# Fitting a minibinder to the sheet edge and helix of a hydrolase-like protein

The edge of a β-sheet poses a twofold chemical problem: a partner must line up with its backbone hydrogen-bonding groups while fitting side chains into the surrounding surface. The target here, a KANL3/Tex30 alpha/beta hydrolase-like domain-containing protein from Micrococcales, presents such an edge beside a helix.

Target sequence: MAAAAVAGGMPAAGLLYLGYPLHSPGKPERLKDAHLDAIALPQRFLQGTNDPFQSGDLLDRLVERLPDARVDWVAGGDHSFLVAKGDRDQERVAEALGPRIAALLR

The 64-residue minibinder pairs its first strand with that edge and lays its helix against the target's.

Starting sequence: LFYSLVITFRRDPDSGDLVPWAFALRYGGKERELEMDDDGSESEEAARIARLLRELFRRVNEAA

The predicted pose of the binder on its target:
């Protein structure tokens, strides 16, 4: 997992997850969350409400359990709302999500 | 095809800006870790993600 928190001698300020894959679609009983408990940094999740890689309140429960975590739910978003397919799409994504992420990371 | 993106960021001590430092791209069950300042030997997709993250954080800092 690329949640390794420190590189280059400079301490990280936090982790931002864009569509965290809490479980494989259809397998909500097998959560991929054990490694997150060891991370002391702020953990901030931006997640679509229609993302099949999470179910019900599972991500909310995870965020409540972690020492410094918050989730912002993007209404109607799926797992792919984060990946731009071209330069214009990247600008549109950054414009739409920038203010939300700024608020999430405060 | 679905991508998952995890970004490690730091706070620039001089400007106070949030700066992406490294990211992990999960695609097709495989995960790769990359630093924003890697030498460019990575795939074109990784370069595209790095550009997105620079633009995204520019707007994050403008909104802060």
């Amino acid at each position: 997992m690329a949640a390794a928190a420190v590189a280059g001698g400079m301490p990280a300020a936090g982790l931002l997850y864009l569509g965290y894959p809490l479980h494989s679609p259809g397998k909500p009983e097998r959560l991929k969350d054990a490694h997150l408990d060891a991370i002391a940094l702020p953990q901030r999740f931006l997640q679509g409400t229609n993302d099949p890689f999470q179910s019900g309140d599972l991500l909310d429960r995870l965020v409540e359990r972690l020492p410094d975590a918050r989730v912002d739910w993007v209404a109607g978003g799926d797992h792919s709302f984060l990946v731009a397919k071209g330069d214009r799409d990247q600008e549109r994504v950054a414009e739409a999500l920038g203010p939300r992420i700024a608020a999430l990371l405060r | 095809l679905f991508y998952s993106l995890v970004i490690t960021f730091r706070r620039d001590p001089d400007s106070g800006d949030l700066v992406p430092w490294a990211f992990a791209l999960r695609y097709g069950g495989k995960e790769r870790e990359l630093e924003m300042d890697d030498d460019g030997s990575e795939s074109e997709e990784a370069a595209r993600i790095a550009r997105l993250l620079r633009e995204l954080f520019r707007r994050v800092n403008e909104a802060a």

Every structure and binding outcome described here is computed, not measured. Each mutant carries substitutions in the binder and is compared with the best design so far, which it replaces only if predicted to bind better.

## p.Ile7His and p.Arg51Tyr

Under p.Ile7His and p.Arg51Tyr, predicted binding is far worse. Originally, binder Ile7 rests against target Leu16 and Leu18, and binder Arg51 forms a salt bridge with target Asp87. The mutant cannot be placed reliably on the target. A polar ring among leucines, the loss of the charge pair, or both may be responsible.

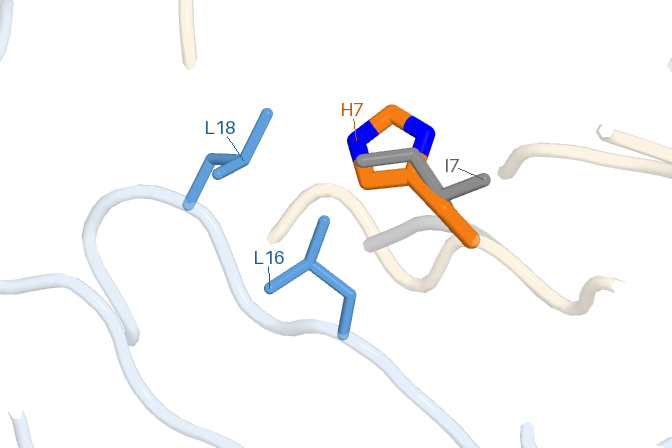
The p.Ile7His site, with the old side chain gray, the new one orange, and target Leu16 and Leu18 blue. Only one of the repeated predictions is pictured each time, with dashes for its possible hydrogen bonds; the text counts only contacts that most of the models share.

## p.Arg11Pro and p.Leu56Ile

Should p.Arg11Pro and p.Leu56Ile be made, recognition of the target is expected to deteriorate. Binder position 11 only grazes the target either way. Binder Leu56 reaches target Ala94, Leu97 and Ile101, whereas isoleucine misses Leu97, and contacts farther along the helix disappear. Branching nearer the backbone may fit poorly here, although proline could also strain the strand.

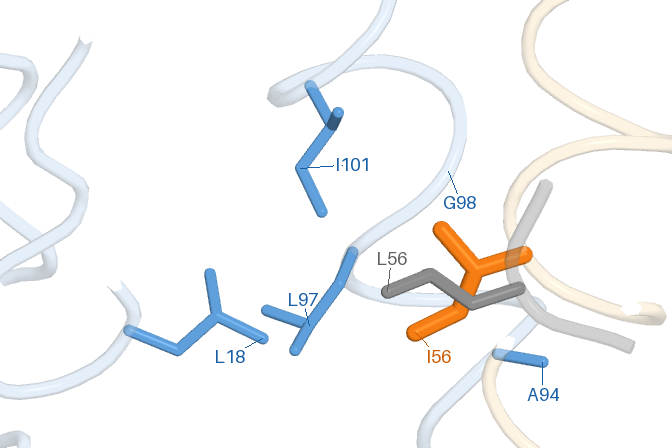
Substitution p.Leu56Ile beside target Ala94, Leu97 and Ile101.

## p.Phe2His and p.Ile7Leu

The affinity of the p.Phe2His, p.Ile7Leu mutant is estimated to be lower than that of the starting design. Binder His2 keeps target Phe53 but loses His79. Binder Leu7 retains its backbone pairing with target Leu16 but no longer touches target Leu18. Shape may therefore matter as well as hydrophobicity, though neither substitution is tested alone.

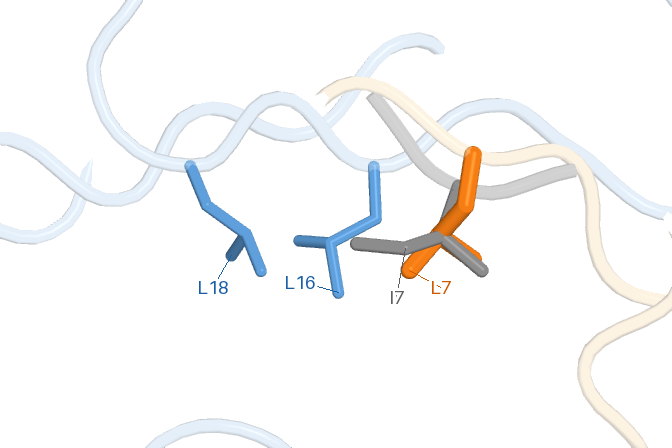
Substitution p.Ile7Leu with target Leu16 and Leu18.

## p.Tyr3Phe and p.Phe9Leu

With p.Tyr3Phe and p.Phe9Leu, modelled binding is much poorer, and no dependable bound arrangement emerges. In the starting design, binder Tyr3 touches target Val83, while binder Phe9 lies against target Ala13 through Leu16 and Leu105. Losing a ring that spans strand and helix seems more serious than losing a hydroxyl, but this is an inference.

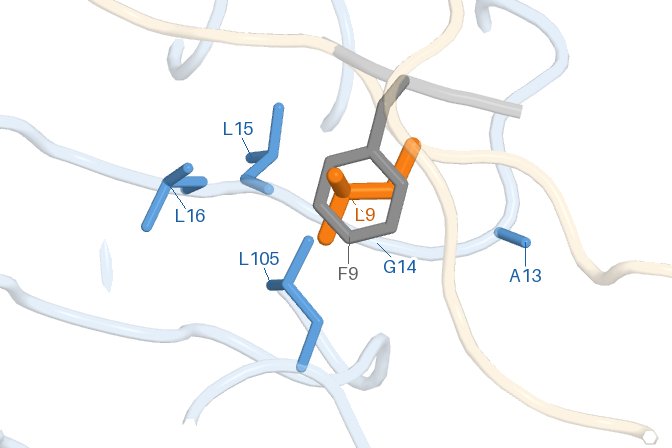
Substitution p.Phe9Leu among target Ala13 through Leu16 and Leu105.

## p.Tyr3Phe and p.Val60Glu

If p.Tyr3Phe is paired with p.Val60Glu, recognition is predicted to deteriorate sharply. The binder's placement is again uncertain. Its original Val60 nestles against target Gly98, Ile101 and Ala102, where a carboxylate would probably shed water without finding a countercharge. A contribution from position 3 cannot be excluded.

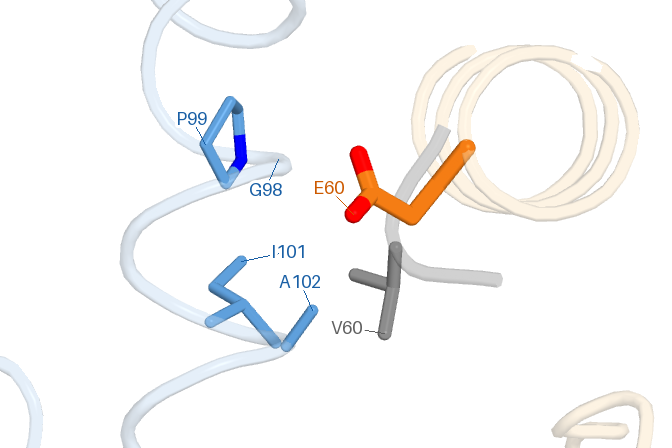
Substitution p.Val60Glu facing target Gly98, Pro99, Ile101 and Ala102.

## p.Leu5Phe and p.Arg10Met

The p.Leu5Phe, p.Arg10Met mutant has a lower estimated affinity than the best design so far. Binder Phe5 preserves the backbone pairing and side-chain contact with target Leu18, and the new methionine reaches beyond target Met10 to Pro11 and Ala12. Binder Arg59 gains a salt bridge to target Glu95, while binder Leu56 loses target Ala94. These mixed changes do not readily explain the decline.

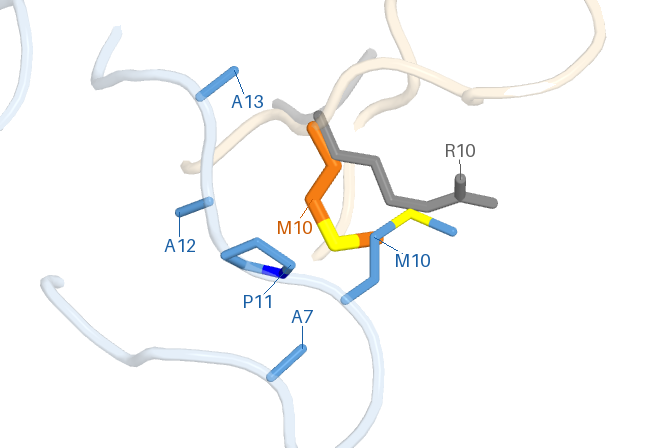
Substitution p.Arg10Met near target Met10, Pro11 and Ala12.

## p.Leu1Ile and p.Thr8Ile

Under p.Leu1Ile and p.Thr8Ile, computed binding is essentially unaffected. The backbone of binder Ile1 gains a hydrogen bond to target Ser80, and binder Ile8 adds target Ala2 and Ala5 to the existing contact with Leu15. Extra contacts need not bring a benefit, and the starting design is retained.

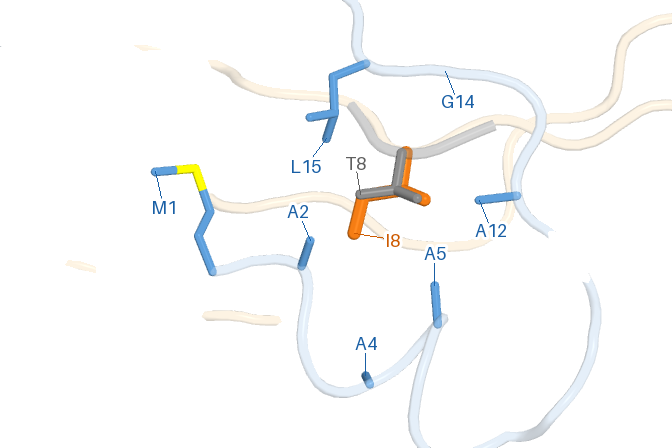
Substitution p.Thr8Ile with target Ala2, Ala5 and Leu15.

## p.Thr8Leu and p.Leu52Phe

Should p.Thr8Leu and p.Leu52Phe be made, recognition is expected to improve. Binder Leu8 touches target Ala12 as well as Leu15. Where binder Leu52 meets only target Gln90, phenylalanine also reaches Leu82, Val93 and Ala94. Both substitutions plausibly bury more nonpolar surface, but their shares cannot be separated. Both are carried forward.

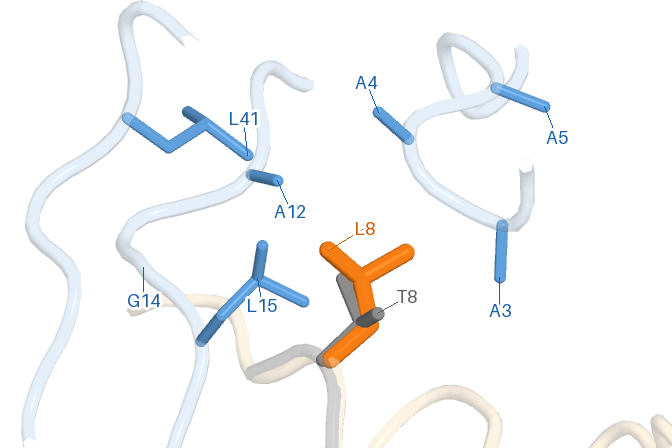
Substitution p.Thr8Leu with target Ala5, Ala12 and Leu15.

## p.Phe9Ile and p.Arg10Ala

The affinity of the p.Phe9Ile, p.Arg10Ala mutant is estimated to fall below that of the new best design. Binder Ile9 keeps its backbone hydrogen bonds and touches target Leu16 and Leu105, but no longer covers Ala13 through Leu15. Binder Ala10 still meets target Met10. The smaller footprint at position 9 may contribute, as may the removal of arginine.

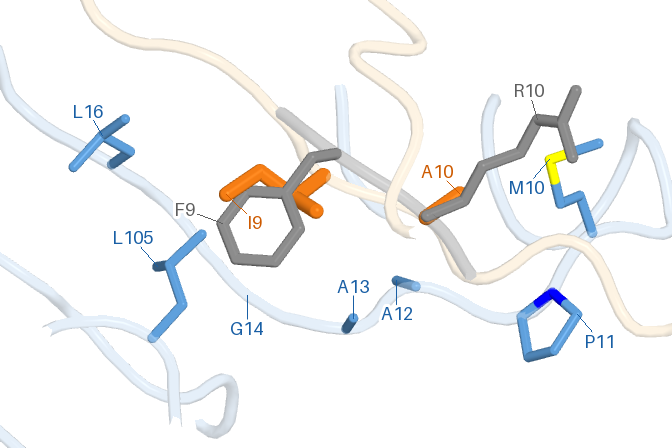
Substitutions p.Phe9Ile and p.Arg10Ala near target Met10, Leu16 and Leu105.

## p.Phe2Pro and p.Tyr3Pro

With p.Phe2Pro and p.Tyr3Pro, predicted binding is about the same. Binder Pro2 keeps target His79 and adds Phe53, while binder Pro3 keeps target Val83 and makes a backbone hydrogen bond to His79. This loop apparently has no strict need for aromatic rings. The pair is not adopted.

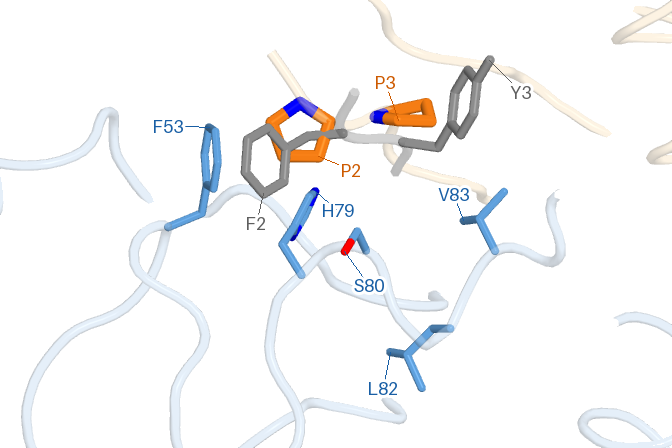
Substitutions p.Phe2Pro and p.Tyr3Pro beside target Phe53, His79 and Val83.

## p.Phe2Pro and p.Ala64Leu

If p.Phe2Pro accompanies p.Ala64Leu, recognition is expected to continue largely unaltered. Binder Pro2 again touches target Phe53 and His79. Binder Leu64 settles against target Ala102, which alanine only brushes, and the backbone of binder Ala63 hydrogen-bonds to target Arg106. Such contacts at the chain ends may be too exposed to add much.

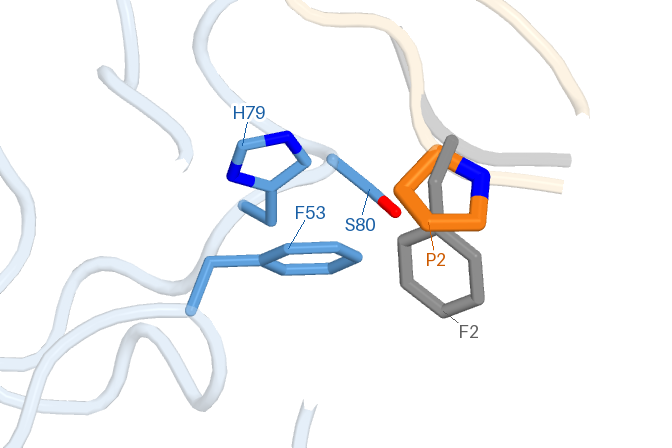
Substitution p.Phe2Pro with target Phe53, His79 and Ser80.

## p.Phe9Ile and p.Leu56Val

The p.Phe9Ile, p.Leu56Val mutant's estimated affinity is lower than that of the best design so far. The side chain of binder Ile9 touches only target Leu105, and binder Val56 keeps target Ala94 but loses Leu97 and Ile101. Shortening both probably leaves the nonpolar center underfilled, although the backbone pairing at position 9 survives.

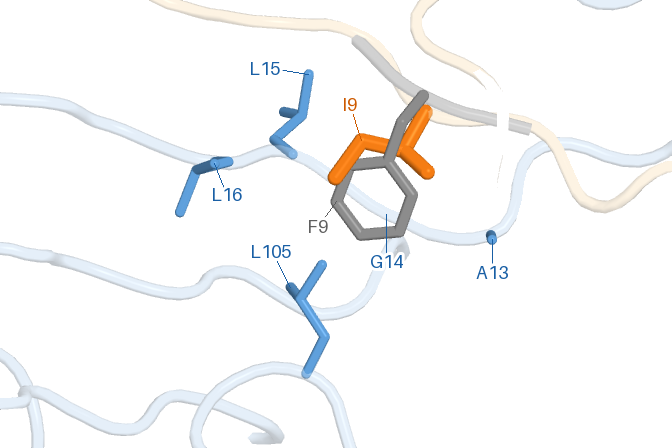
Substitution p.Phe9Ile among target Ala13 through Leu16 and Leu105.

## p.Phe9Ile and p.Ala64Leu

Under p.Phe9Ile and p.Ala64Leu, modelled binding hardly changes. The side chain of binder Ile9 again meets only target Leu105, while binder Leu64 and Ala63 engage target Ala102 and Arg106, respectively. Either these additions offset a loss at position 9, or isoleucine itself costs little. Neither substitution is kept.

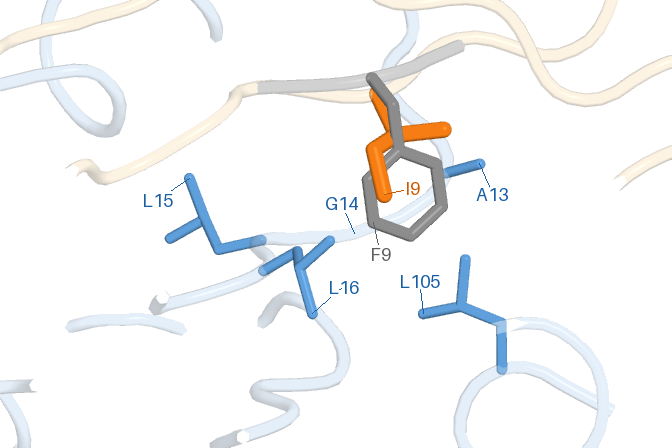
Substitution p.Phe9Ile beside target Gly14, Leu16 and Leu105.

## p.Ile7Glu and p.Glu31Gln

Should p.Ile7Glu and p.Glu31Gln be made, recognition is predicted to deteriorate severely. Binder Glu7 retains its backbone pairing but loses side-chain contact with target Leu16 and Leu18, and binder residues 2 to 4 also lose interactions. Binder Gln31 merely skims the target's amino terminus. A charge facing the leucines is the likelier cause, consistent with the earlier histidine mutant.

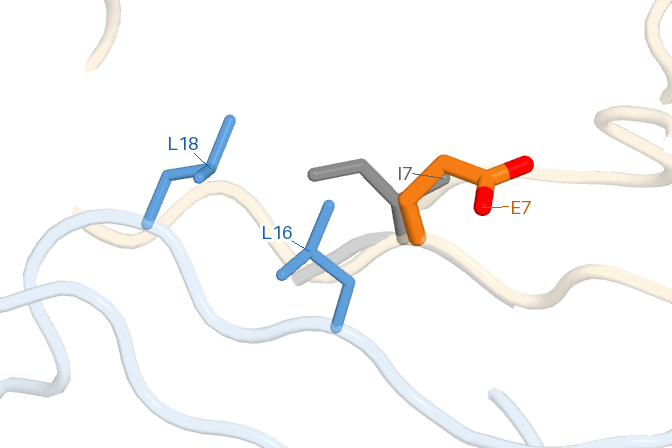
Substitution p.Ile7Glu facing target Leu16 and Leu18.

## p.Tyr3Phe and p.Val60Ile

The affinity of the p.Tyr3Phe, p.Val60Ile mutant is estimated to be close to that of the best design so far. Binder Phe3 still touches target Val83, and binder Ile60 adds target Leu105 to valine's contacts. The pair is not adopted, but its tolerance suggests that the earlier large losses involving p.Tyr3Phe stem mainly from p.Phe9Leu and p.Val60Glu.

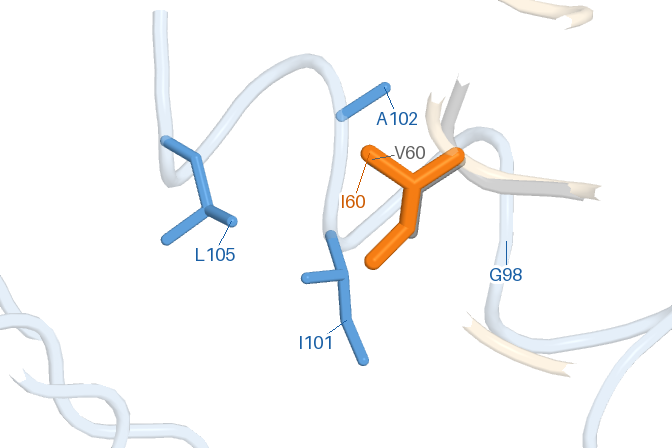
Substitution p.Val60Ile with target Gly98, Ile101, Ala102 and Leu105.

## p.Tyr3Pro and p.Val6Thr

With p.Tyr3Pro and p.Val6Thr, predicted binding is better. Binder positions 3 and 6 keep their respective partners, target Val83 and Tyr17, while binder Phe2 gains target Lys85. These contacts explain little. Proline may restrain the loop, and threonine may suit a partly exposed strand position, but neither effect is isolated. Both substitutions are carried forward.

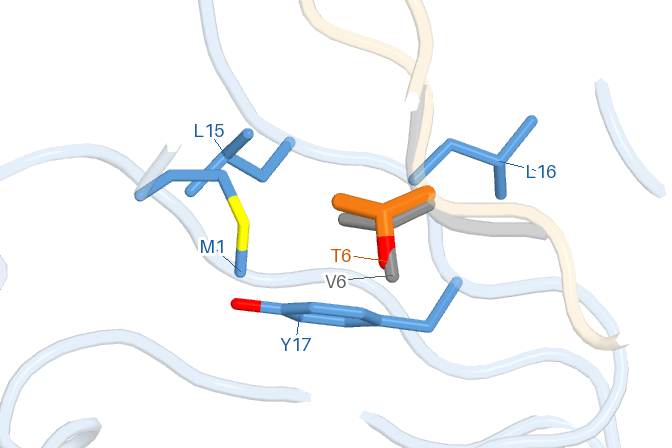
Substitution p.Val6Thr near target Met1, Leu15 and Tyr17.

## p.Phe9Leu and p.Arg32Val

If p.Phe9Leu and p.Arg32Val are introduced, recognition is expected to deteriorate greatly. Binder Leu9 keeps phenylalanine's partners, but the binder shifts, and its Phe2, Pro3 and Leu8 lose target Lys85, Val83 and Ala5, respectively. Binder position 32 makes no lasting contact in either form. The shift may be the price of seating a smaller side chain at position 9, although valine could also affect the binder's fold.

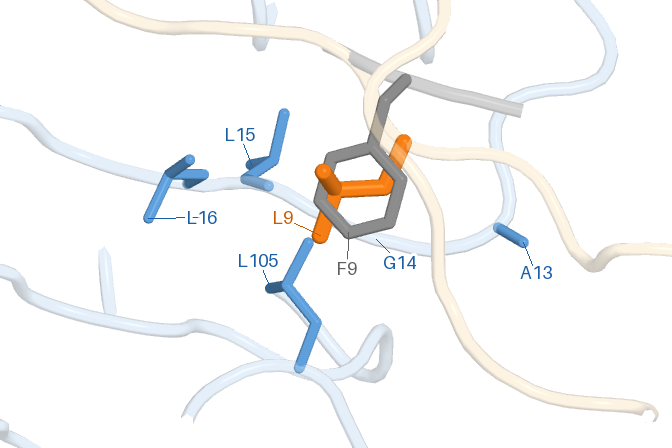
Substitution p.Phe9Leu beside target Ala13 through Leu16 and Leu105.

## The design with p.Tyr3Pro, p.Val6Thr, p.Thr8Leu and p.Leu52Phe

The best design overall carries these four substitutions. It is predicted to bind far better than the starting design, and its interface is modelled with confidence.

Final sequence: LFPSLTILFRRDPDSGDLVPWAFALRYGGKERELEMDDDGSESEEAARIARFLRELFRRVNEAA

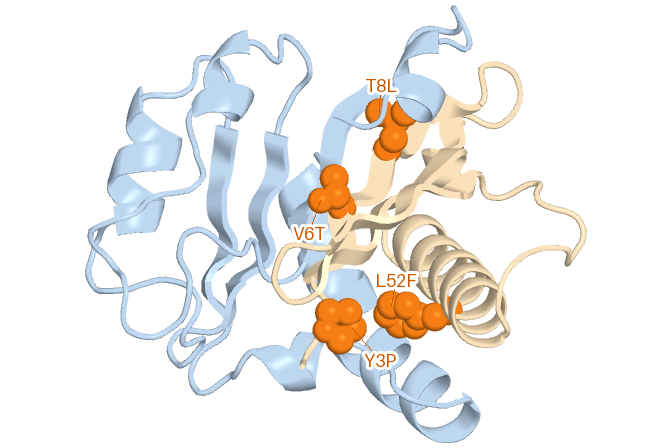
The final complex, with the target pale blue, the binder pale orange, and side chains that differ from the start as orange spheres.

## What the target asks of a binder

The predictions favor a binder strand whose positions 5, 7 and 9 pair with the backbone of target Leu18, Leu16, Gly14 and Ala13. Pairing alone appears insufficient. Binder position 7 does best with isoleucine against the target's leucines, and position 9 with phenylalanine spanning the target's strand and Leu105, although isoleucine is tolerated there in one combination.

On the binder helix, they favor Leu56 reaching target Leu97 and Ile101, and valine or isoleucine at position 60. The final design also retains the salt bridge from binder Arg51 to target Asp87. The predicted gains come from two binder pairs: the larger nonpolar Leu8 and Phe52, and the rigid Pro3 with the small, polar Thr6.

The models argue against polar or charged side chains at binder position 7, leucine at 9, β-branched residues at 56 and glutamate at 60, though each warning rests on paired substitutions. The chain ends are more forgiving. Above all, the predictions favor closely fitted nonpolar side chains between the target's sheet edge and its helix.